The target is the bacterial nucleoid-associated protein E3V55_01005.

Target sequence: MKFDIDNILQQAQKMQSQLEKVQKELEEVEVEGSAGGGMVTVKVNGKQELTAIKIEPEVLSEDVEMLEDLVLAAINQAISRSKQSAEEHMQKVTGGLMGNLPGGMKMPFPGS

Starting nanobody, numbered sequentially along the chain: EVQLVESGGGLVQAGGSLRLSCVASGITISGRSLAWYRQPPGNERDWVATITKKRTGYADSVKGRFTVSRDNAKNTLYLQMNSLEPEDTATYYCWDRRRRIWGQGTLVTVSS

Predicted complex (target, then binder):
């Protein structure tokens, strides 16, 4: 029996389980980017996967360069918001775990 | 040789205004789709505004504050920037997507 090692392993397993839970929760997160006052809207999940695009019909009468700029702007905004949301979710998980450490120690957190 | 040369950048206080110019040589800008992009320090280039034969379009973050225009006689593209915020700090580039030509950029710094 490894009394102290088992306790440390149990805390590490809880942290890994919570991180895996956050990773799965990110698939359920939905963020939106838009451009041209909503003429192009893009949805991205928390794993930076594009899940939807909506283009208002009036934009189709524009030059193709305008449409390309609008699409790029909407996509880039959605991806930026997805990265920020993922970072915030990871910080909430690790911040809660670090508050439970003995002596108020903070662990280095890889990636954010 | 085709060149786009930006100018008019500088240091300005928040709430202030600047007018950027992009002088084209080797091409005529009349009837062309041209854009302004900006690159904040340490970040990627973001779309700001596009002017086409039909109309202008703006990123949501600058709409109502920035105005893109052109003077065909001077072969010059303009960006009038009003109500500047520290978040507008970036190097501003003019862009011709079809010819894949960037200007050299002009730095705008907005102090709080």
């Amino acid at each position: 029996m490894k009394f102290d090692i088992d306790n440390i392993l149990q805390q590490a397993q809880k942290m890994q389980s919570q991180l895996e839970k956050v990773q799965k929760e990110l698939e359920e997160v939905e963020v939106e980017g838009s451009a041209g006052g909503g003429m192009v809207t893009v949805k991205v999940n928390g794993k930076q996967e594009l899940t939807a695009i909506k283009i208002e019909p009036e934009v189709l009468s524009e030059d193709v360069e305008m449409l390309e700029d609008l699409v790029l702007a909407a996509i880039n905004q959605a991806i930026s918001r997805s990265k920020q949301s993922a970072e915030e979710h990871m910080q909430k998980v690790t911040g809660g775990l670090m508050g439970n450490l003995p002596g108020g120690m903070k662990m280095p957190f890889p990636g954010s | 040789e085709v060149q786009l040369v930006e100018s008019g950048g500088g240091l300005v206080q928040a709430g202030g205004s600047l007018r950027l110019s992009c002088v084209a040589s080797g091409i005529t800008i009349s009837g062309r789709s041209l854009a302004w992009y900006r690159q904040p320090p340490g970040n990627e280039r973001d779309w700001v505004a596009t002017i086409t034969k039909k109309r202008t379009g703006y990123a949501d973050s600058v709409k109502g504050r920035f105005t893109v225009s052109r003077d065909n006689a001077k072969n010059t593209l303009y960006l009038q920037m009003n109500s500047l915020e520290p978040e507008d700090t970036a190097t501003y580039y003019c862009w011709d997507r079809r010819r894949r030509i960037w200007g050299q950029g002009t730095l705008v710094t907005v102090s709080s």

Every structure and binding outcome here is a computed prediction, not a measurement.

## Candidate 1

Consider K54N and R55Y in the binder's CDR2, with R98I in CDR3. Relative to the starting design, predicted affinity is lowered. The substitutions remove positive charge, but neither design docks reliably, so contacts cannot explain the difference.

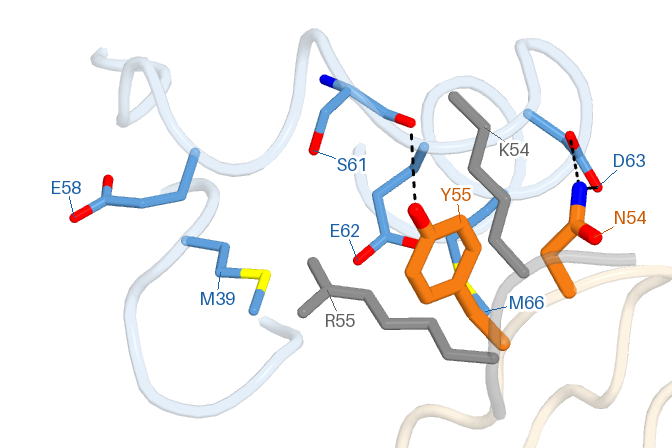
Binder R55Y and K54N near target M39, E58, E62 and M66, with old side chains gray, new ones orange and target residues blue. In every panel, a dashed line is a polar contact in that particular model; the description keeps to bonds found in a majority of the models.

## Candidate 2

S33T in CDR1, with R97K and R98F in CDR3: probable impairment of binding. Threonine adds a methyl group, lysine keeps a charge, and phenylalanine trades one for an aromatic ring. Again no dependable binding mode emerges to interpret.

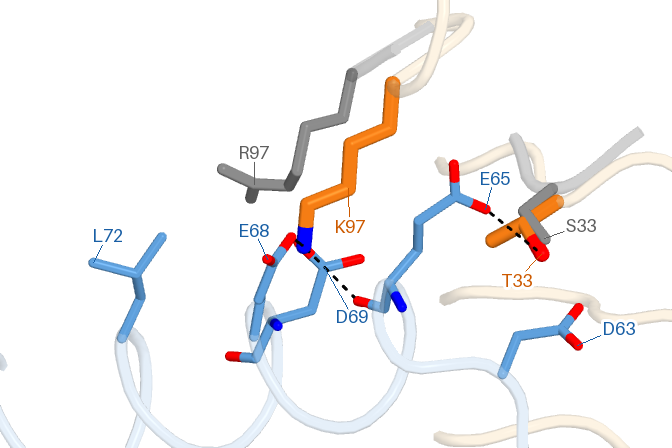
Binder R97K and S33T near target D63, E65, E68 and D69.

## Candidate 3

The binder is altered by T52S in CDR2 and R97G in CDR3. Its predicted grip is thereby loosened. Both side chains shrink, but the placement stays uncertain and the cause unclear. The starting design remains the best so far.

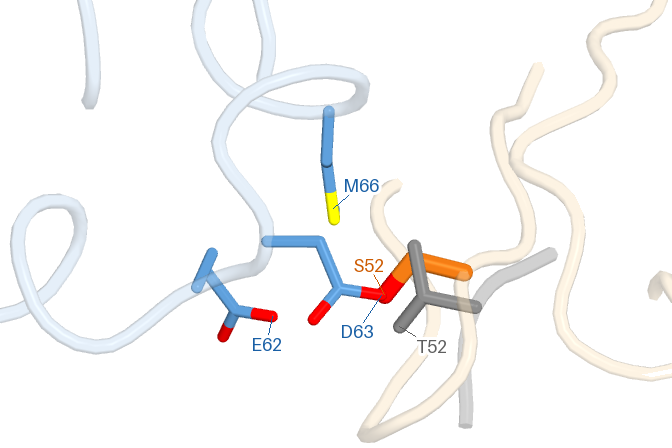
Binder T52S near target E62, D63 and M66.

## Candidate 4

Modeling suggests that, upon T52S, K54N and T56S, the binder gains a great deal of affinity. A credible complex appears where there was none. Binder S52 hydrogen-bonds to target E62 and rests against it and M66. Binder N54 also lies against E62, bonding through its backbone, while binder S56 only grazes target M39 and M66.

Small polar residues may let CDR2 approach the glutamate closely. No single substitution earns the credit, and both T52S and K54N have appeared in poorer combinations. All three are carried forward.

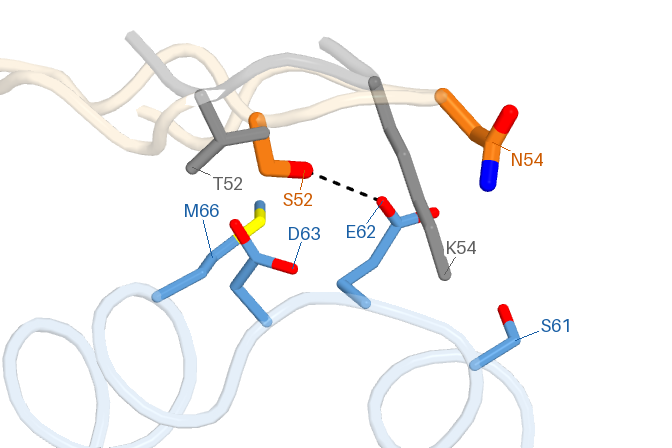
Binder T52S and K54N near target S61, E62, D63 and M66.

## Candidate 5

Next is the G57A, R97G variant. Predicted verdict: an improved binder. In CDR2, position 57 goes from brushing target M39 and M66 to brushing G36, M66 and L70, placing a methyl group near nonpolar side chains. Binder R97 had lain against target E65 and E68 and formed a salt bridge with D69; glycine keeps only a faint touch on E65.

Elsewhere, binder S33 gains a hydrogen bond to the target M66 backbone, and binder D60 switches from target S34 to Q77. Binder Y58 loses its backbone bond to target G36, and binder R98 its salt bridge to target E65. The gain despite lost ion pairs suggests that overall seating matters more than CDR3 charge. Both substitutions are kept.

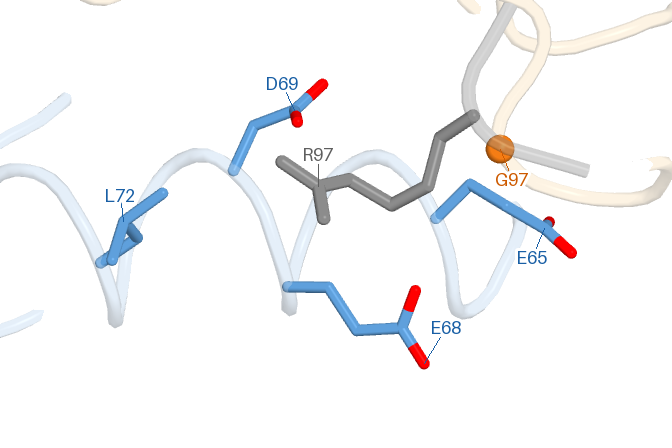
Binder R97G near target E65, E68, D69 and L72.

## Candidate 6

For binding, S33G, S52G and R55V are together predicted to be detrimental. Glycine 33 gives up hydrogen bonds to target D63 and M66, and glycine 52 the bond to E62. Valine 55 still meets target E62 and M66 but loses arginine's salt bridge to E62 and its contact with M39. Binder K53 gains a salt bridge to target D63, apparently too little compensation.

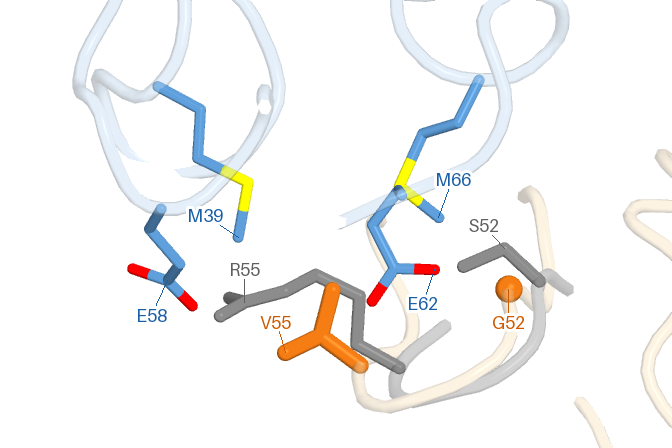
Binder R55V and S52G near target M39, E58, E62 and M66.

## Candidate 7

Consider I29V and S30E in CDR1. Relative to the best design so far, predicted affinity is essentially unchanged. Neither position holds a lasting contact with the target, before or after. Binder R98 recovers its salt bridge to target E65 without evident benefit, and the pair is not adopted.

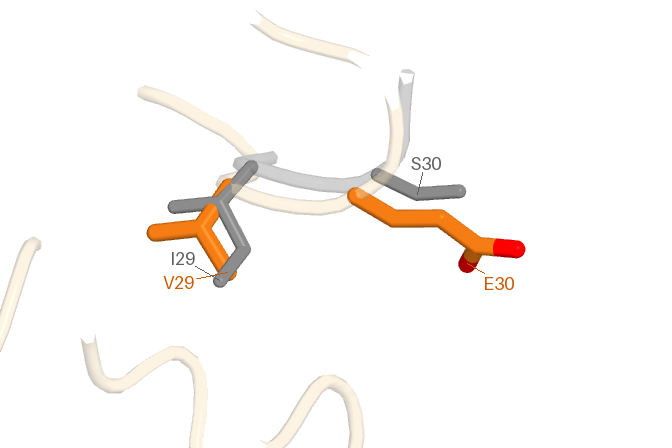
Binder I29V and S30E, with no target residue close enough to draw.

## Candidate 8

I29V and S30E again, now with S33A: probable improvement in binding. Positions 29 and 30 still make no stable contact, and the previous candidate singles out S33A as the difference. Alanine stays against target D63 but drops serine's hydrogen bonds to D63 and the M66 backbone.

Binder S52 now bonds to both the side chain and backbone of target D63, and the binder K53 backbone bonds to D63 too, although binder D60 releases target Q77. Removing the hydroxyl plausibly frees D63 to engage CDR2. This becomes the best design so far.

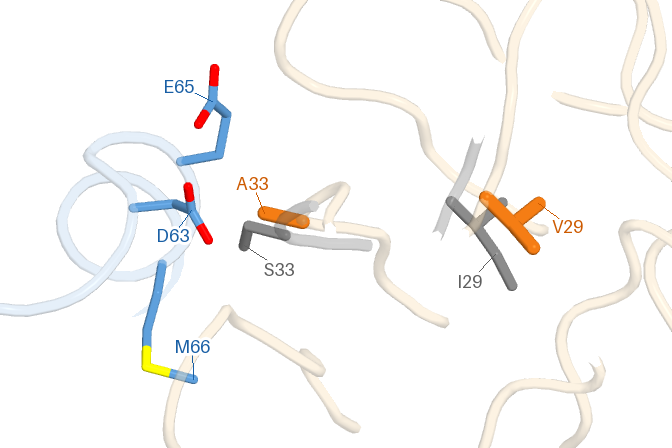
Binder S33A and I29V, with target D63, E65 and M66.

## Candidate 9

The binder is altered by N54T in CDR2 and W95Y in CDR3. Its modelled grip is thereby greatly loosened. Binder N54 had bonded to the target S61 backbone and nestled against E62; threonine retains only a hydrogen bond to E62. Tyrosine loses tryptophan's slight contact with target D69. Binder S52 also lets go of target D63, suggesting that the CDR2 contacts depend on one another.

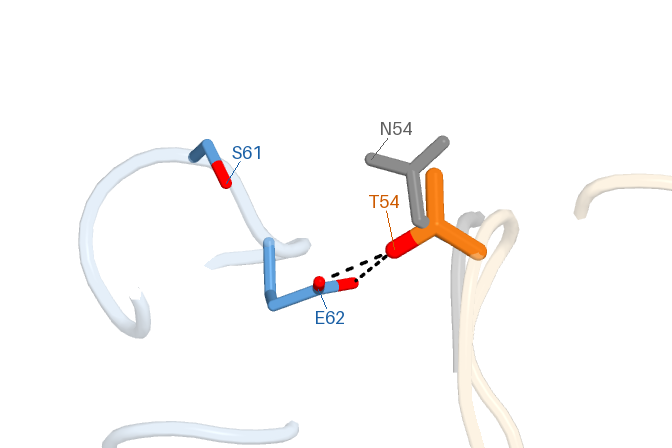
Binder N54T near target S61 and E62.

## Candidate 10

Modeling suggests that, upon S52D, K53R and R98G, the binder loses much of its affinity. No reliable complex remains. Binder S52 and K53 had both bonded to target E62 and D63, whereas binder R98 merely skimmed target E65. An aspartate at 52 would face those acidic partners, making repulsion a likely contributor.

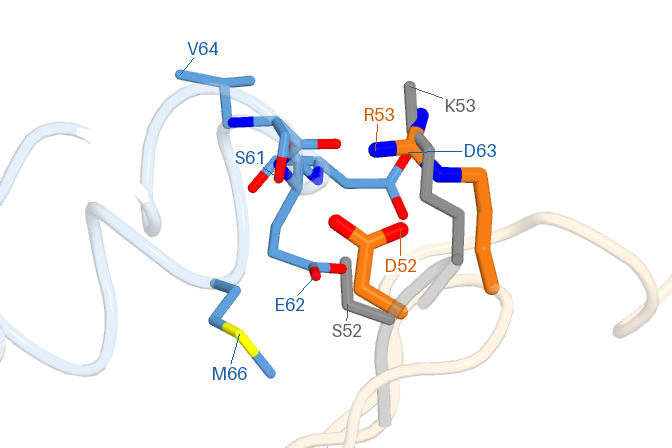
Binder S52D and K53R, overlaid on the earlier pose, near target E62, D63 and M66.

## Candidate 11

Next is the S52T, N54K variant, restoring two starting residues. Predicted verdict: a severely impaired binder. It docks differently. Threonine 52 lies against target M39 and M66 and bonds to E62, but lacks serine's bonds to D63. Lysine 54 keeps asparagine's bonds to target S61 and E62 yet forms no salt bridge. Added positive charge thus seems a poor replacement for close fit.

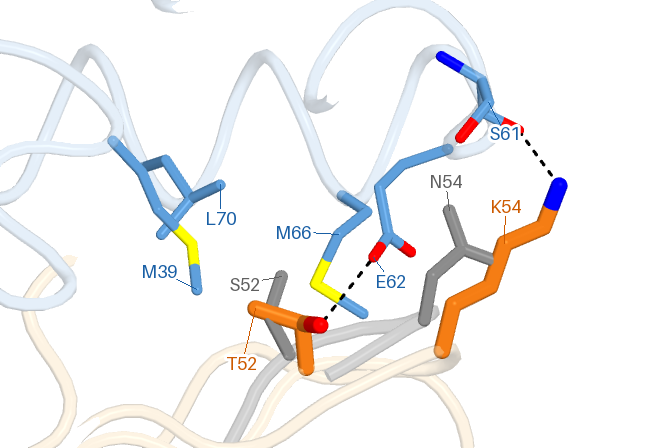
Binder S52T and N54K near target M39, S61, E62 and M66, with the old binder overlaid on the new pose.

## Candidate 12

For binding, I51T, S52Q and S56A in CDR2 are predicted to be highly detrimental. The binder no longer settles in a credible position. Its I51 and S56 had only brushed target M66, so suspicion falls on glutamine 52, which can donate hydrogen bonds but may be too long for serine's place beside target E62 and D63.

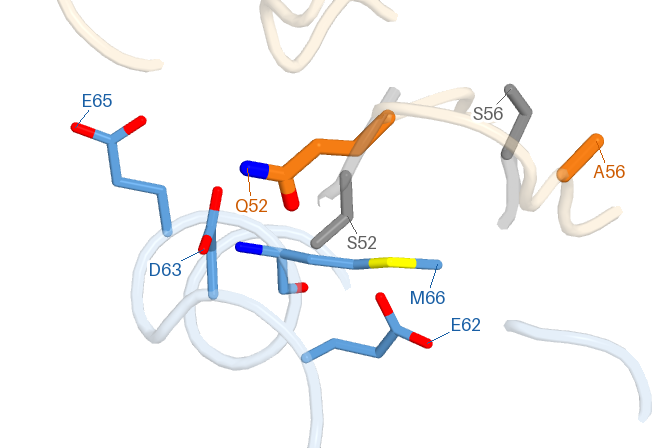
Binder S52Q and S56A near target E62, D63 and M66.

## Candidate 13

Consider T50S and R55H in CDR2, with G97R in CDR3. Relative to the best design so far, predicted affinity is sharply lowered. Serine 50 keeps the hydrogen bond to target D69 but, lacking threonine's methyl, loses contact with M66. Histidine 55 bonds to target E62 yet forfeits arginine's salt bridges to E58 and E62 and its packing against M39 and M66.

Binder S52 and K53 also lose their bonds to target D63, which the binder A33 backbone takes up. Arginine 97 forms salt bridges with target E68 and D69, but these apparently cannot offset the CDR2 losses.

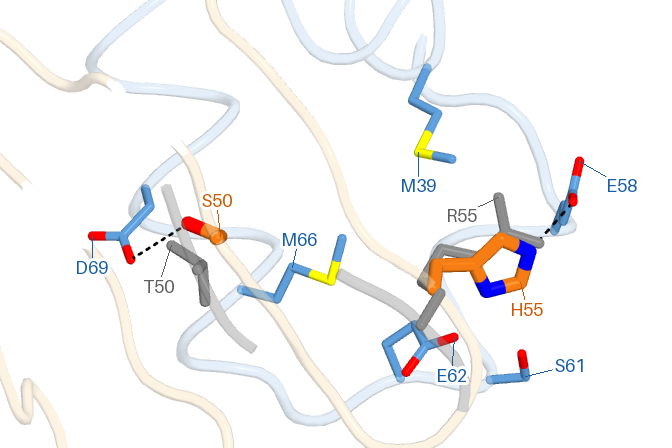
Binder R55H and T50S near target M39, E58, E62, M66 and D69.

## Candidate 14

I51V, R55T and S56Y in CDR2: probable major impairment of binding. Positions 51 and 56 lose their light touch on target M66. Threonine 55 still meets target E62 and M66, but offers no charge for E58 and E62 and no longer reaches M39. Binder N54 also loses its bond to target S61. Arginine's length and charge both appear useful here.

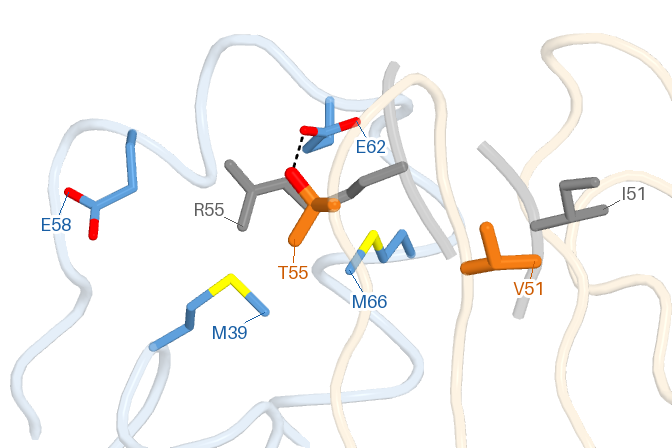
Binder R55T and I51V near target M39, E58, E62 and M66.

## Candidate 15

The binder is altered by A35N in CDR1, K53T and G97R. Its predicted grip is thereby much loosened, and docking becomes uncertain. Binder A35 and G97 had only grazed target D69 and E65, respectively, so larger residues may crowd them. Branched threonine could also disturb the backbone bonds from binder K53 to target E62 and D63.

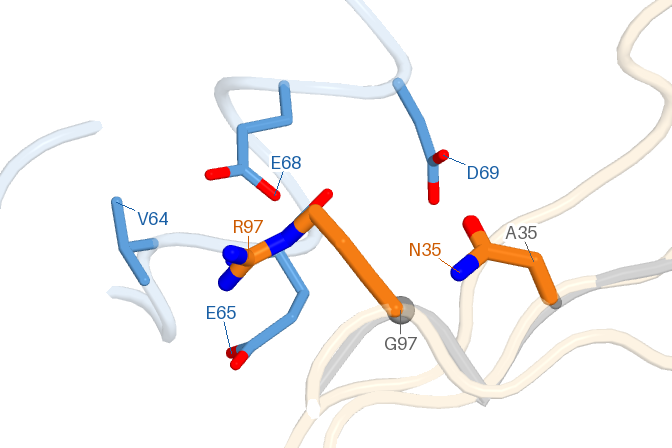
Binder G97R and A35N, overlaid on the earlier pose, near target E65, E68 and D69.

## Candidate 16

Modeling suggests that, upon K53I, S56K and A57D, the binder's affinity falls steeply. No convincing complex forms. Isoleucine removes the positive charge beside target E62 and D63. Binder S56 had skimmed target M66 and binder A57 had rested on it, so their replacements would bring charges to a nonpolar surface, probably at a cost.

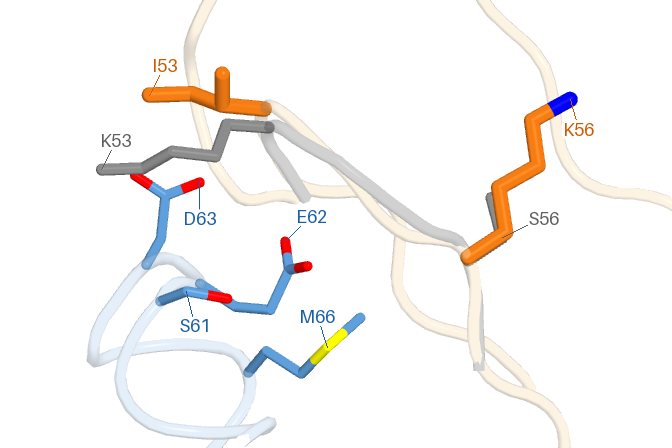
Binder K53I and S56K, overlaid on the earlier pose, near target E62, D63 and M66.

## Candidate 17

Next is the S52R, K53R, R55I variant. Predicted verdict: a much weaker binder, with no trustworthy placement. Arginine complements target E62 and D63 in charge, but probably cannot fit where binder S52 bonded to them. Isoleucine 55 also cannot supply the salt bridges to target E58 and E62.

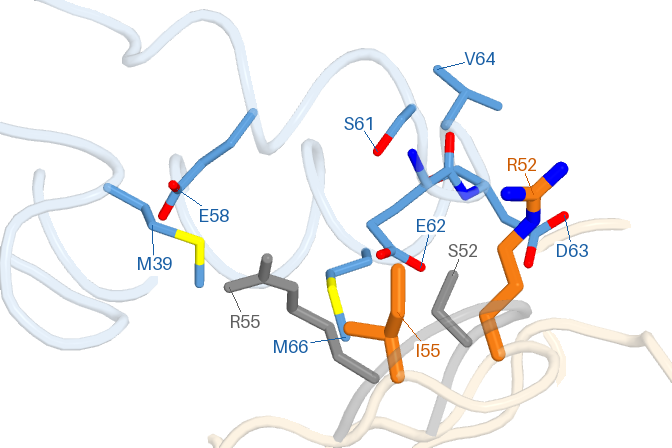
Binder S52R and R55I, overlaid on the earlier pose, near target E58, E62, D63 and M66.

## Candidate 18

For binding, T50Y and R98K are predicted to be strongly detrimental, leaving no defined complex. The lysine is a conservative change at a position that hardly meets target E65. Tyrosine is the likelier cause, since its ring may not fit where binder T50 lay against target M66 and bonded to D69.

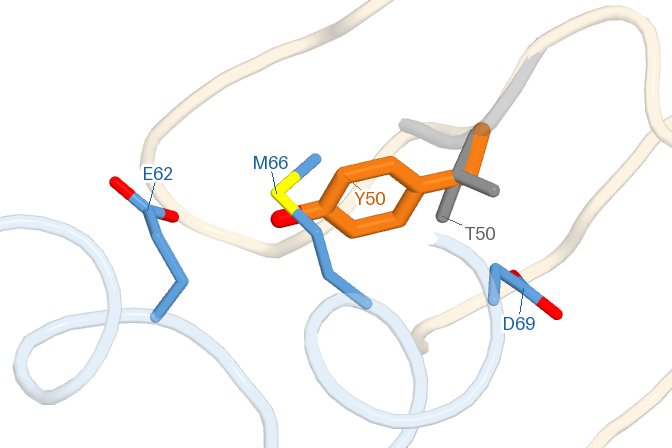
Binder T50Y, overlaid on the earlier pose, near target E62, M66 and D69.

## Candidate 19

Consider T50S, S52P and N54L. Relative to the best design so far, predicted affinity is drastically lowered, and no reliable docking survives. Proline and leucine lack the polar side chains of residues that bonded to target S61, E62 and D63, and proline may also distort CDR2. Serine 50 again removes a methyl group beside target M66.

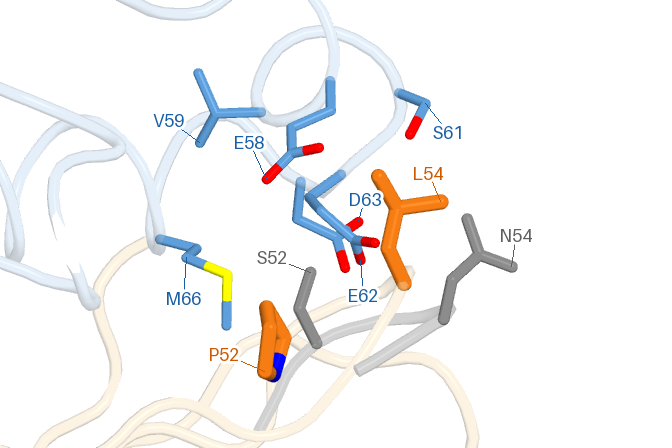
Binder S52P and N54L, overlaid on the earlier pose, near target S61, E62, D63 and M66.

## What the target favors

The best design overall is candidate 8, carrying I29V, S30E, S33A, T52S, K54N, T56S, G57A and R97G. Its predicted binding far exceeds that of the start, though the modelled interface is only moderately certain.

Final sequence: EVQLVESGGGLVQAGGSLRLSCVASGITVEGRALAWYRQPPGNERDWVATISKNRSAYADSVKGRFTVSRDNAKNTLYLQMNSLEPEDTATYYCWDGRRRIWGQGTLVTVSS

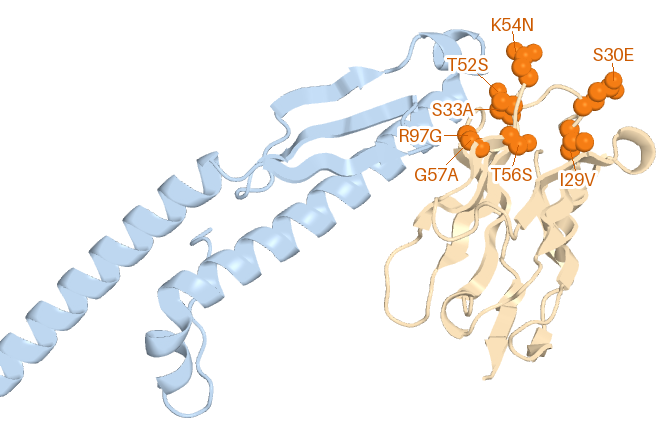
The final complex, with the target pale blue, the binder pale orange and side chains that differ from the start as orange spheres.

The predictions favor a CDR2 fitted closely around the target's acidic E62–D63 loop and helical M66. On the binder, they favor a small hydroxyl at 52, the backbone bonds of K53 and N54, and arginine at 55 to pair with target E58 and E62 while covering M39 and M66. Compact binder residues complete the fit: T50 and A57 against target M66, and A33 against target D63. The binder's framework Y37 and W47, never varied, meet target D69, with W47 extending over L70 and A73.

Most substitutions came in groups, so individual preferences are inferences. The predictions argue against bulk at binder positions 50 and 52, acid or proline at 52, charges beside target M66, and removing R55. They also give no reason to pursue CDR3 salt bridges at the expense of the CDR2 hydrogen bonds.